The target is the putative sulphur relay protein TusB/DsrH from Vibrio.

Target sequence: MLHIIKTQSAIADAMSYVSDNDAILLVEDAVYVSNTEHSGFTHLSKSISQCYVLEADLNARGVVGFVNSNIQVVDFLGWVALTEQYQQSMTWE

Starting antibody Fv, with heavy chain (HC) and light chain (LC) each numbered sequentially: VH: QVELVQSGAEVKKPGESLKISCKGSGYTSASRLVGWVRQAPGKGLEWMGIISLSYGPTRYSPSFQGQVTISADKSISTAYLQWSSLKASDTAMYYCARVRLGRNTNDYAYWGQGTLVTVSS VL: DIALTQPASVSGSPGQSITISCTGTSSNIGGGRPVSWYQQHPGKAPKLMIYEDSKRPSGVSNRFSGSKSGNTASLTISGLQAEDEADYYCSSSLNPFSDLVFGGGTKLTVL

Backbone model:
Amino acid sequence: MLHIIKTQSAIADAMSYVSDNDAILLVEDAVYVSNTEHSGFTHLSKSISQCYVLEADLNARGVVGFVNSNIQVVDFLGWVALTEQYQQSMTWE
Amino acid sequence: QVELVQSGAEVKKPGESLKISCKGSGYTSASRLVGWVRQAPGKGLEWMGIISLSYGPTRYSPSFQGQVTISADKSISTAYLQWSSLKASDTAMYYCARVRLGRNTNDYAYWGQGTLVTVSS
Amino acid sequence: DIALTQPASVSGSPGQSITISCTGTSSNIGGGRPVSWYQQHPGKAPKLMIYEDSKRPSGVSNRFSGSKSGNTASLTISGLQAEDEADYYCSSSLNPFSDLVFGGGTKLTVL
Repeated sequence: MLHIIKTQSAIADAMSYVSDNDAILLVEDAVYVSNTEHSGFTHLSKSISQCYVLEADLNARGVVGFVNSNIQVVDFLGWVALTEQYQQSMTWE
Repeated sequence: QVELVQSGAEVKKPGESLKISCKGSGYTSASRLVGWVRQAPGKGLEWMGIISLSYGPTRYSPSFQGQVTISADKSISTAYLQWSSLKASDTAMYYCARVRLGRNTNDYAYWGQGTLVTVSS
Repeated sequence: DIALTQPASVSGSPGQSITISCTGTSSNIGGGRPVSWYQQHPGKAPKLMIYEDSKRPSGVSNRFSGSKSGNTASLTISGLQAEDEADYYCSSSLNPFSDLVFGGGTKLTVL
């Protein structure tokens, strides 16, 4: 399952449904949670190797320099690749 | 099963255009990402870029940006590598490769047979 | 291009173990990016031998093993055989799905 998370408030609920074979993609305002100092970051910690964040949304918010080094930054090609690898996706907002 | 079949060898003169192809099959064990790799005679492997066959987004190595065009025809699962004006330094073997399904594009598990391009005056 | 540095050549005798190094930077190998290894015999396409630092594709002998520490990845071939004589390339990336770079290659000679 690919979990596309669009908001900071959706992080906790989305992460409760993540399994070991899933991927997490942070987009839009959810990209702020990729910062280790963000209060919601702890929800990602156990699944950090499964986490991706969209570069375009980081750049639009001026926060690309604050992404935790274990979260994988992806461009649009990476988004397409993630959508091709998972049969199902779920959007959280 | 994944199979990549490239177009045949080419002998060209400097200044000529060229478009070579890589046709793939077998989606169940490979992503729709196709990479292009150059190998000059007696030299190492050079990553040139990658394209998605689904929507056609392209990424180039800085060394090849503006030097070649990578494109695709998704209706026939075919990627292309194209030059508008060949140089003698473009003489090389050109491989297409597809990524194994997984977390990244480092895993080129499926390779075409190569297309030898020879550019001589 | 981000350089991945490999020795130009290595050699070993049948039955011995050899190790090929691949040294990158903090932006690729040292940044935790996965390392892959390829074997290429003369006139043939490259073959994926190791992916995600240490994993073997189906059909690759367990004589091939990979490891990574800091900025350096290593390919170890145990029980060296004549057919192992080939060129070996490491690769890594700056991004998960793009910006791949290859090492310069290492010629393995089996004496």

All structures and outcomes here are computational predictions of the binding interface, not measurements.

Problem: What does HC L101D do, replacing a leucine in CDR-H3 with aspartate?

Solution: The variant ranks lower than the starting design, which is kept. Neither has a reliably predicted position on the target, so contacts cannot explain the result. One possibility is that this site prefers a nonpolar side chain to a short, charged one.

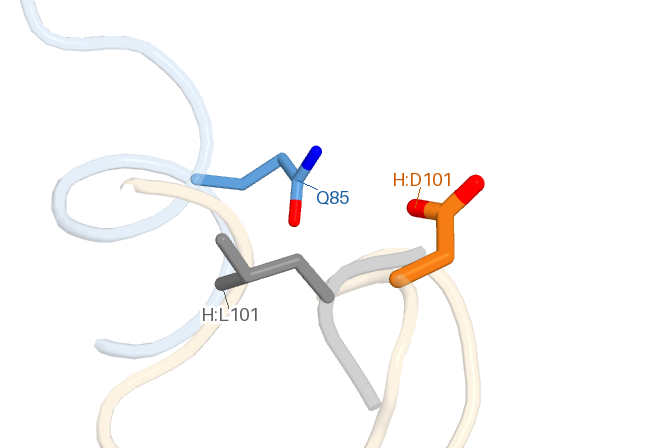
HC L101D near target Gln85, with the old side chain in gray, the new one in orange and the target in blue. In every panel, a dashed line is a polar contact in that particular model; the text follows the consensus of the predictions, so the two can differ.

Problem: How does HC L101K in CDR-H3 fare together with LC F97A/S98T in CDR-L3?

Solution: It scores below the starting design and is dropped. The edits add a positive charge, remove an aromatic ring and slightly enlarge a polar side chain. The binding mode remains uncertain, and the loss cannot be assigned to any one of them.

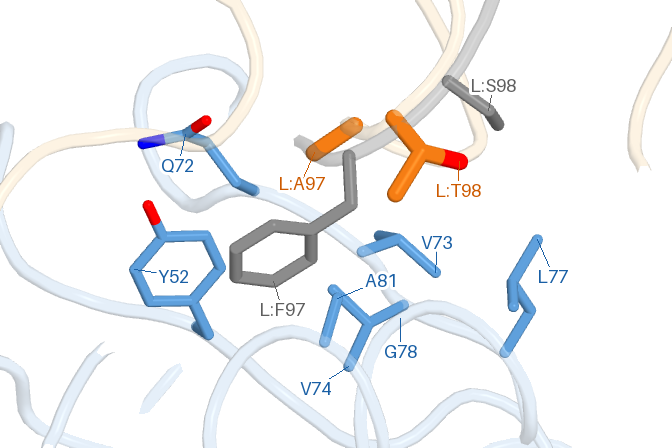
LC F97A/S98T, with the old binder laid onto the new pose, near target Tyr52, Gln72, Val73, Val74, Leu77, Gly78 and Ala81.

Problem: What happens with LC S98N on its own?

Solution: It ranks about level with the starting design, which stays in place. Serine and asparagine are both small and polar, so the chemistry at this CDR-L3 site changes little. The antibody still has no well-defined placement on the target.

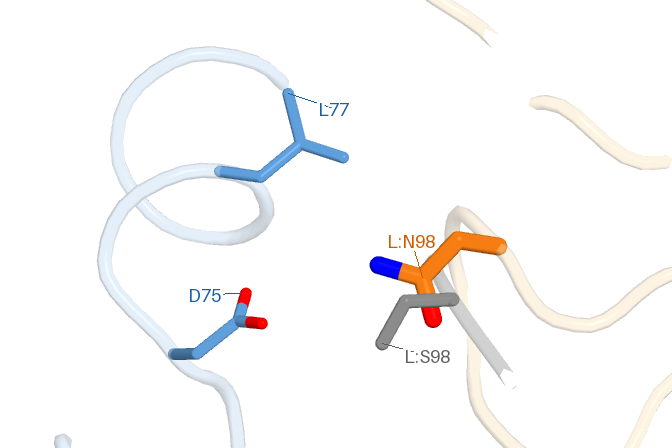
LC S98N, shown with target Asp75 and Leu77.

Problem: What is the effect of HC L33Y, which puts an aromatic ring into CDR-H1?

Solution: The edit is expected to hurt relative to the starting design and is not kept. Tyrosine is bulkier than leucine and carries a hydroxyl group, which may suit the site less well. No dependable contacts are available to check that idea.

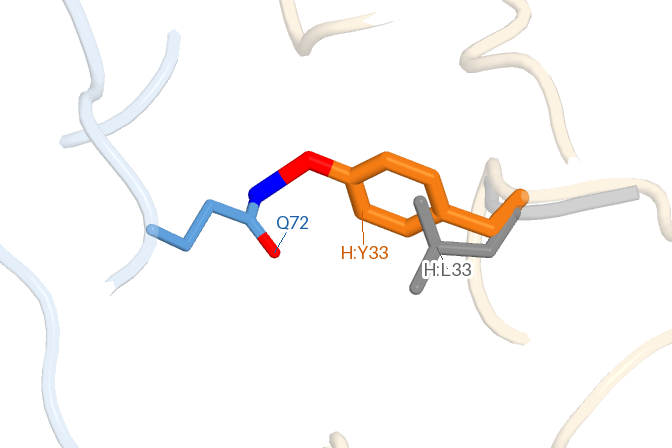
HC L33Y near target Gln72, with the old binder laid onto the new pose.

Problem: How does LC P96I, exchanging a CDR-L3 proline for isoleucine, compare with the starting design?

Solution: It scores below it, so proline stays. Proline restricts the backbone, and removing it could loosen the loop in this sequence context. That is only an inference, since the docking is uncertain both before and after the edit.

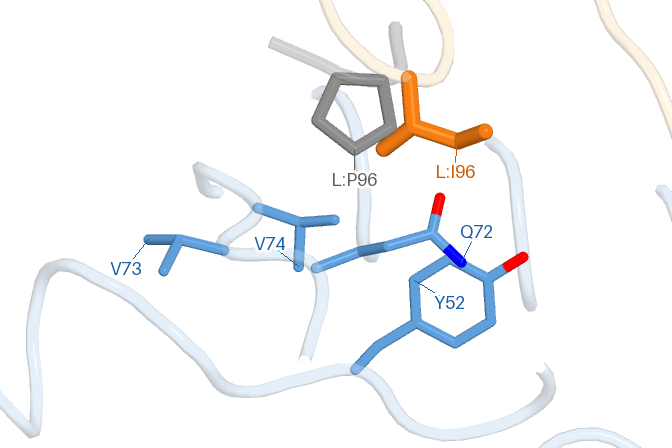
LC P96I beside target Tyr52, Gln72, Val73 and Val74.

Problem: What follows from LC N95R, which places a long, positively charged side chain in CDR-L3?

Solution: The edit is predicted to stabilize the complex, and this variant becomes the best design so far. Where the starting design has no settled binding mode, LC Arg95 now forms a salt bridge with target Glu55. Arginine offers both reach and a complementary charge that asparagine lacks, and this pairing plausibly helps fix the loop on the target.

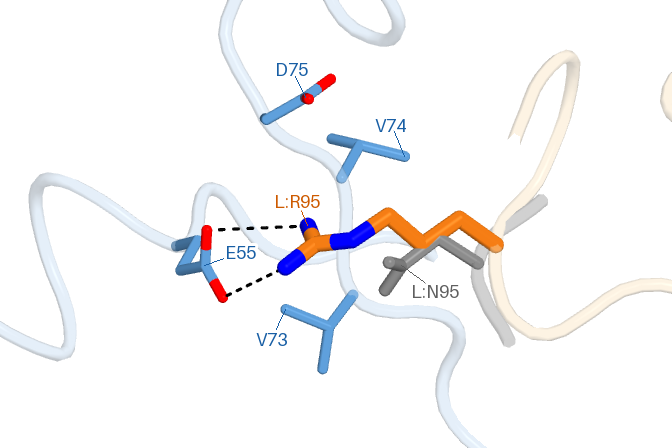
LC N95R with target Glu55, Val73, Val74 and Asp75.

Problem: With LC Arg95 in place, what does LC S98I do?

Solution: It ranks far lower than the best design so far and is set aside. LC Ser98 makes no consistent contact with the target, yet with isoleucine there the antibody loses its well-defined placement. No lost serine contact accounts for this. The larger, branched side chain may be hard to accommodate with the rest of the loop as it stands.

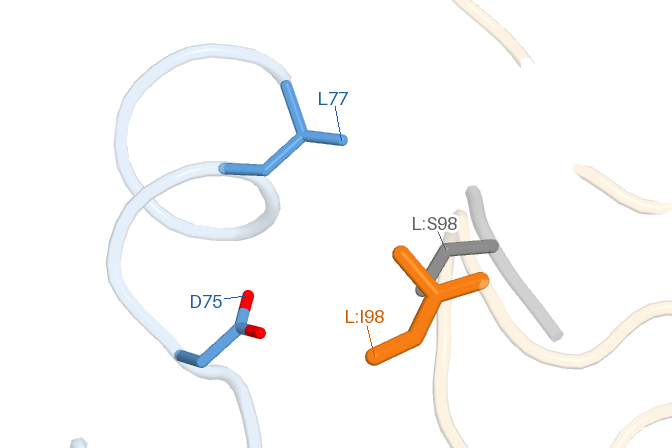
LC S98I near target Asp75 and Leu77.

Problem: What happens when LC L94G removes the side chain just before LC Arg95?

Solution: The edit is predicted to destabilize the complex and is not carried forward. LC Leu94 has no lasting contact with the target, but the binding mode becomes uncertain without it. The effect may be indirect, because glycine allows many more backbone conformations and could change how CDR-L3 presents its other residues.

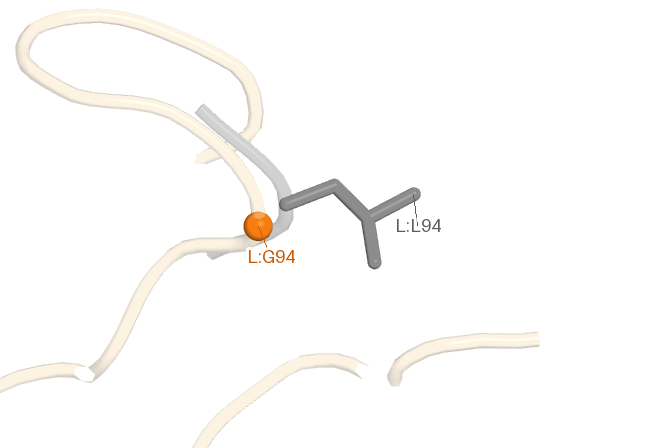
LC L94G, with no target residue close enough to be drawn.

Problem: How does histidine fare in CDR-H3, through HC L101H?

Solution: It scores below the best design so far, so leucine stays. HC Leu101 rests against target Gln85, whereas histidine only grazes Glu84 and Gln85. Nearby, HC Arg103 gives up its backbone hydrogen bond to target Gln85. It instead lies against target Gln50, hydrogen bonds to the backbone of Asp20 and uses its own backbone to bond with Tyr52. These new contacts apparently do not make up for the looser fit around Gln85.

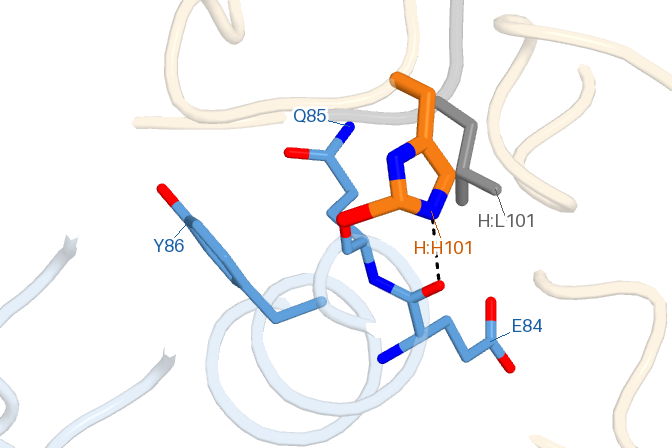
HC L101H with target Glu84, Gln85 and Tyr86.

Problem: What is the result of combining HC L101G with LC L94G/S98I?

Solution: The combination is expected to hurt greatly and is discarded. Glycine removes the HC Leu101 side chain that lies against target Gln85, and the complex no longer has a reliable predicted arrangement. Each LC edit has already ranked lower alone, so the HC edit cannot be singled out as the cause.

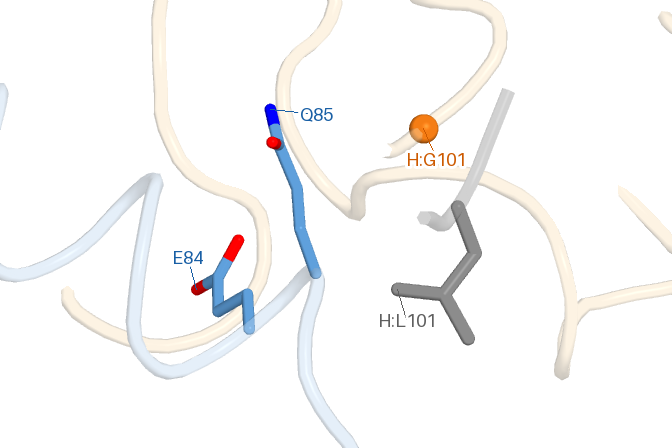
HC L101G, shown with target Glu84 and Gln85.

Problem: What does LC P96N do, putting a polar amide in place of the CDR-L3 proline?

Solution: It scores far below the best design so far and is not kept. LC Pro96 nestles against target Tyr52, Gln72 and Val74, all on strands, while the asparagine variant has no clear binding mode. The aromatic ring and valine in this patch probably suit a nonpolar partner, and asparagine supplies neither that surface nor proline's rigidity.

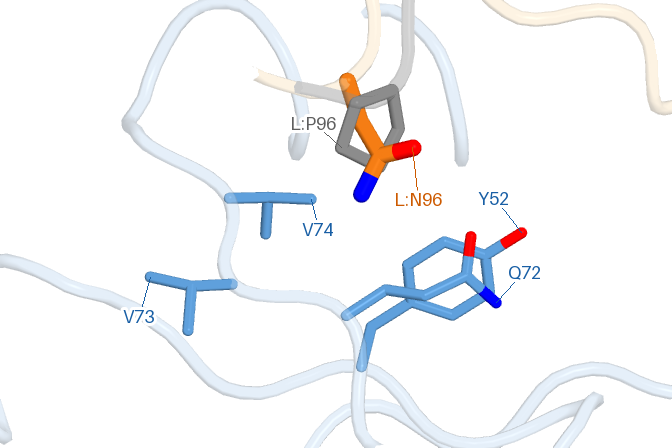
LC P96N near target Tyr52, Gln72, Val73 and Val74.

Problem: What happens when the CDR-L3 edits LC L94G/P96I/S98I are made together?

Solution: The variant ranks far higher and becomes the best design so far, with LC Arg95 retained. The antibody shifts on the target. LC Gly94 makes a backbone hydrogen bond to target Gln72, where leucine had no stable contact. LC Ile96 sits against target Val73, replacing proline's contacts with Tyr52, Gln72 and Val74. LC Ile98 reaches Leu77 and Gly78 on a target helix, adding nonpolar packing that serine did not provide.

The HC contacts change too. HC Ile50 leaves target Leu77, and HC Ser52 and Ser54 lose their hydrogen bonds to target Glu84. HC Ser31 and the backbone of HC Arg32 now bond to that glutamate, while HC Tyr55 settles against target Phe76.

Each of these edits ranks lower alone, although P96I was tried only before LC Arg95 was present. They appear to cooperate, perhaps because glycine lets the loop take a shape in which both isoleucines meet nonpolar surface. No single edit can take the credit.

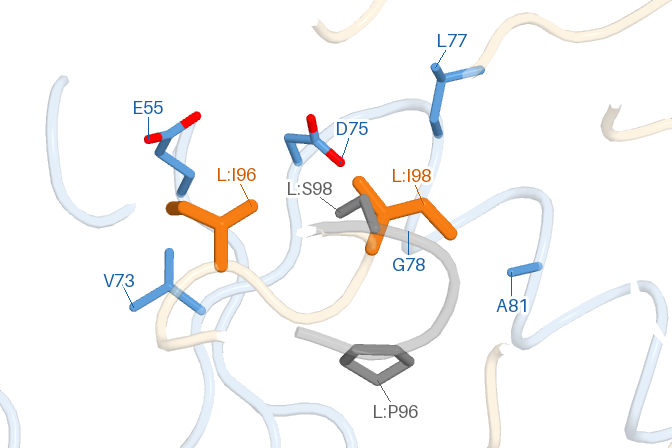
LC P96I/S98I, with the old binder laid onto the new pose, near target Glu55, Val73, Asp75, Leu77, Gly78 and Ala81.

Problem: What difference does HC A30T make in CDR-H1?

Solution: It scores about the same as the best design so far, and alanine is retained. Neither residue touches the target consistently, which may be why the slightly larger, more polar threonine matters so little.

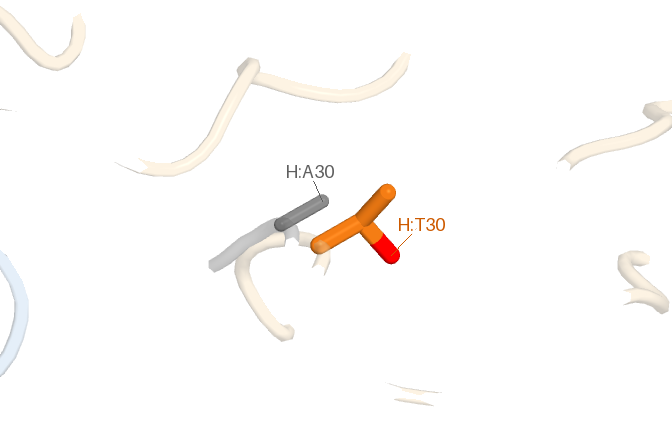
HC A30T, with no target residue near enough to be shown.

Problem: In the shifted binding mode, how does HC L101G fare alone?

Solution: The edit is predicted to destabilize the complex and is dropped. HC Leu101 now lies against target Glu84, and glycine loses that contact. HC Tyr55 also comes away from target Phe76, although LC Arg33 gains a hydrogen bond to the backbone of target Ser69. Along with the earlier replacements, this suggests that leucine's nonpolar bulk is useful here, since even glutamate and glutamine have methylene groups to pack against.

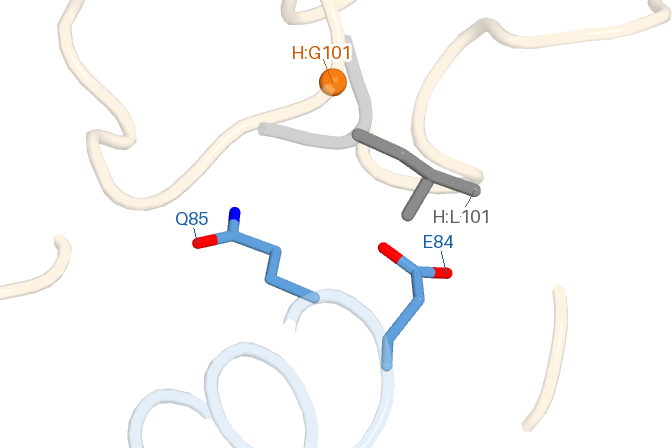
HC L101G beside target Glu84 and Gln85.

Problem: What does LC L100R do, swapping leucine for arginine near the end of CDR-L3?

Solution: The edit is expected to help relative to the best design so far, and it is kept. Neither leucine nor arginine makes a persistent target contact at this position, but HC Leu33 gains packing against target Val80. The benefit therefore seems indirect, perhaps through a small adjustment in how the two chains sit together. The contacts do not establish the mechanism.

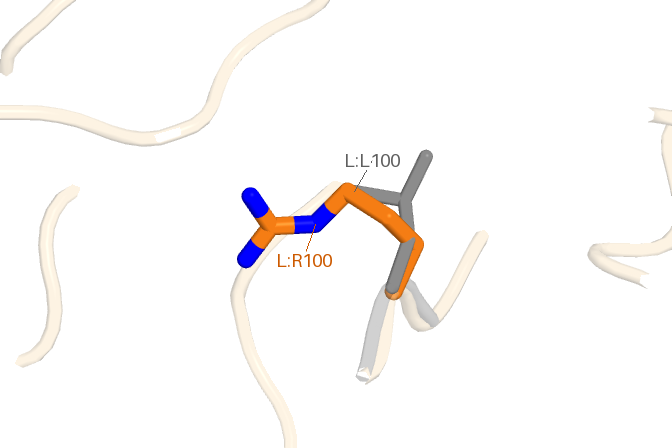
LC L100R, with no target residue within drawing range.

The best design overall carries LC L94G/N95R/P96I/S98I/L100R and an unchanged HC. It ranks far higher than the starting design, and its interface is predicted with confidence.

Final sequence: VH: QVELVQSGAEVKKPGESLKISCKGSGYTSASRLVGWVRQAPGKGLEWMGIISLSYGPTRYSPSFQGQVTISADKSISTAYLQWSSLKASDTAMYYCARVRLGRNTNDYAYWGQGTLVTVSS VL: DIALTQPASVSGSPGQSITISCTGTSSNIGGGRPVSWYQQHPGKAPKLMIYEDSKRPSGVSNRFSGSKSGNTASLTISGLQAEDEADYYCSSSGRIFIDRVFGGGTKLTVL

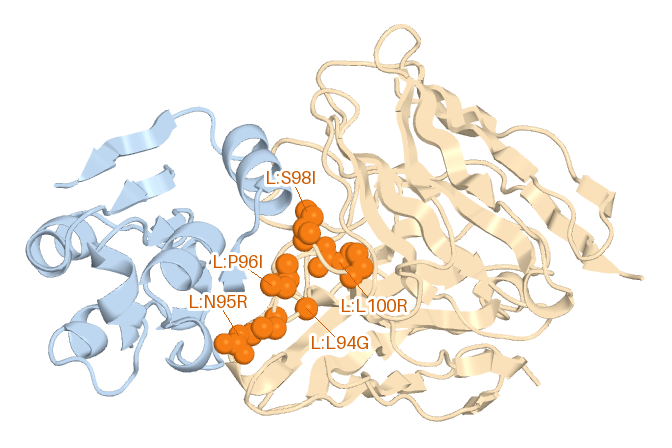
The whole final complex, with the target in pale blue, the binder in pale orange and the side chains that differ from the start as orange spheres.

The predictions favor a CDR-L3 that lies along the target strand containing Gln72 and Val73. LC Arg95 and Phe97 pair their backbones with that of Val73, while LC Ser93 and the backbone of LC Gly94 hydrogen bond to Gln72. Arginine is favored at LC 95, though its partner depends on the binding mode: target Glu55 when first introduced, and the backbone of target Val67 in the final complex.

Nonpolar side chains carry the rest of this loop's interface. LC Ile96 meets target Val73, the aromatic LC Phe97 fits against Tyr52, Gln72, Gly78 and Leu82, and LC Ile98 covers Leu77 and Gly78. From CDR-L1, LC Ser27 bonds to target Ser69 and LC Arg33 rests on Gln72.

On the HC side, the predictions favor nonpolar packing alongside hydrogen bonds to the target's polar stretch from Glu84 to Tyr86. HC Tyr55 and Pro57 contact target Phe76, HC Leu33 contacts Val80 and Ala81, and HC Leu101 lies against Glu84. HC Ser31 and the HC Arg32 backbone bond to Glu84, the backbones of HC Gly102 and Arg103 to Gln85, and HC Asn104 to Tyr86.

In the contexts tried, the predictions disfavor aspartate, histidine or glycine at HC 101, tyrosine at HC 33 and asparagine at LC 96. They also disfavor introducing LC Gly94, Ile96 or Ile98 singly, and favor them as a set alongside LC Arg95.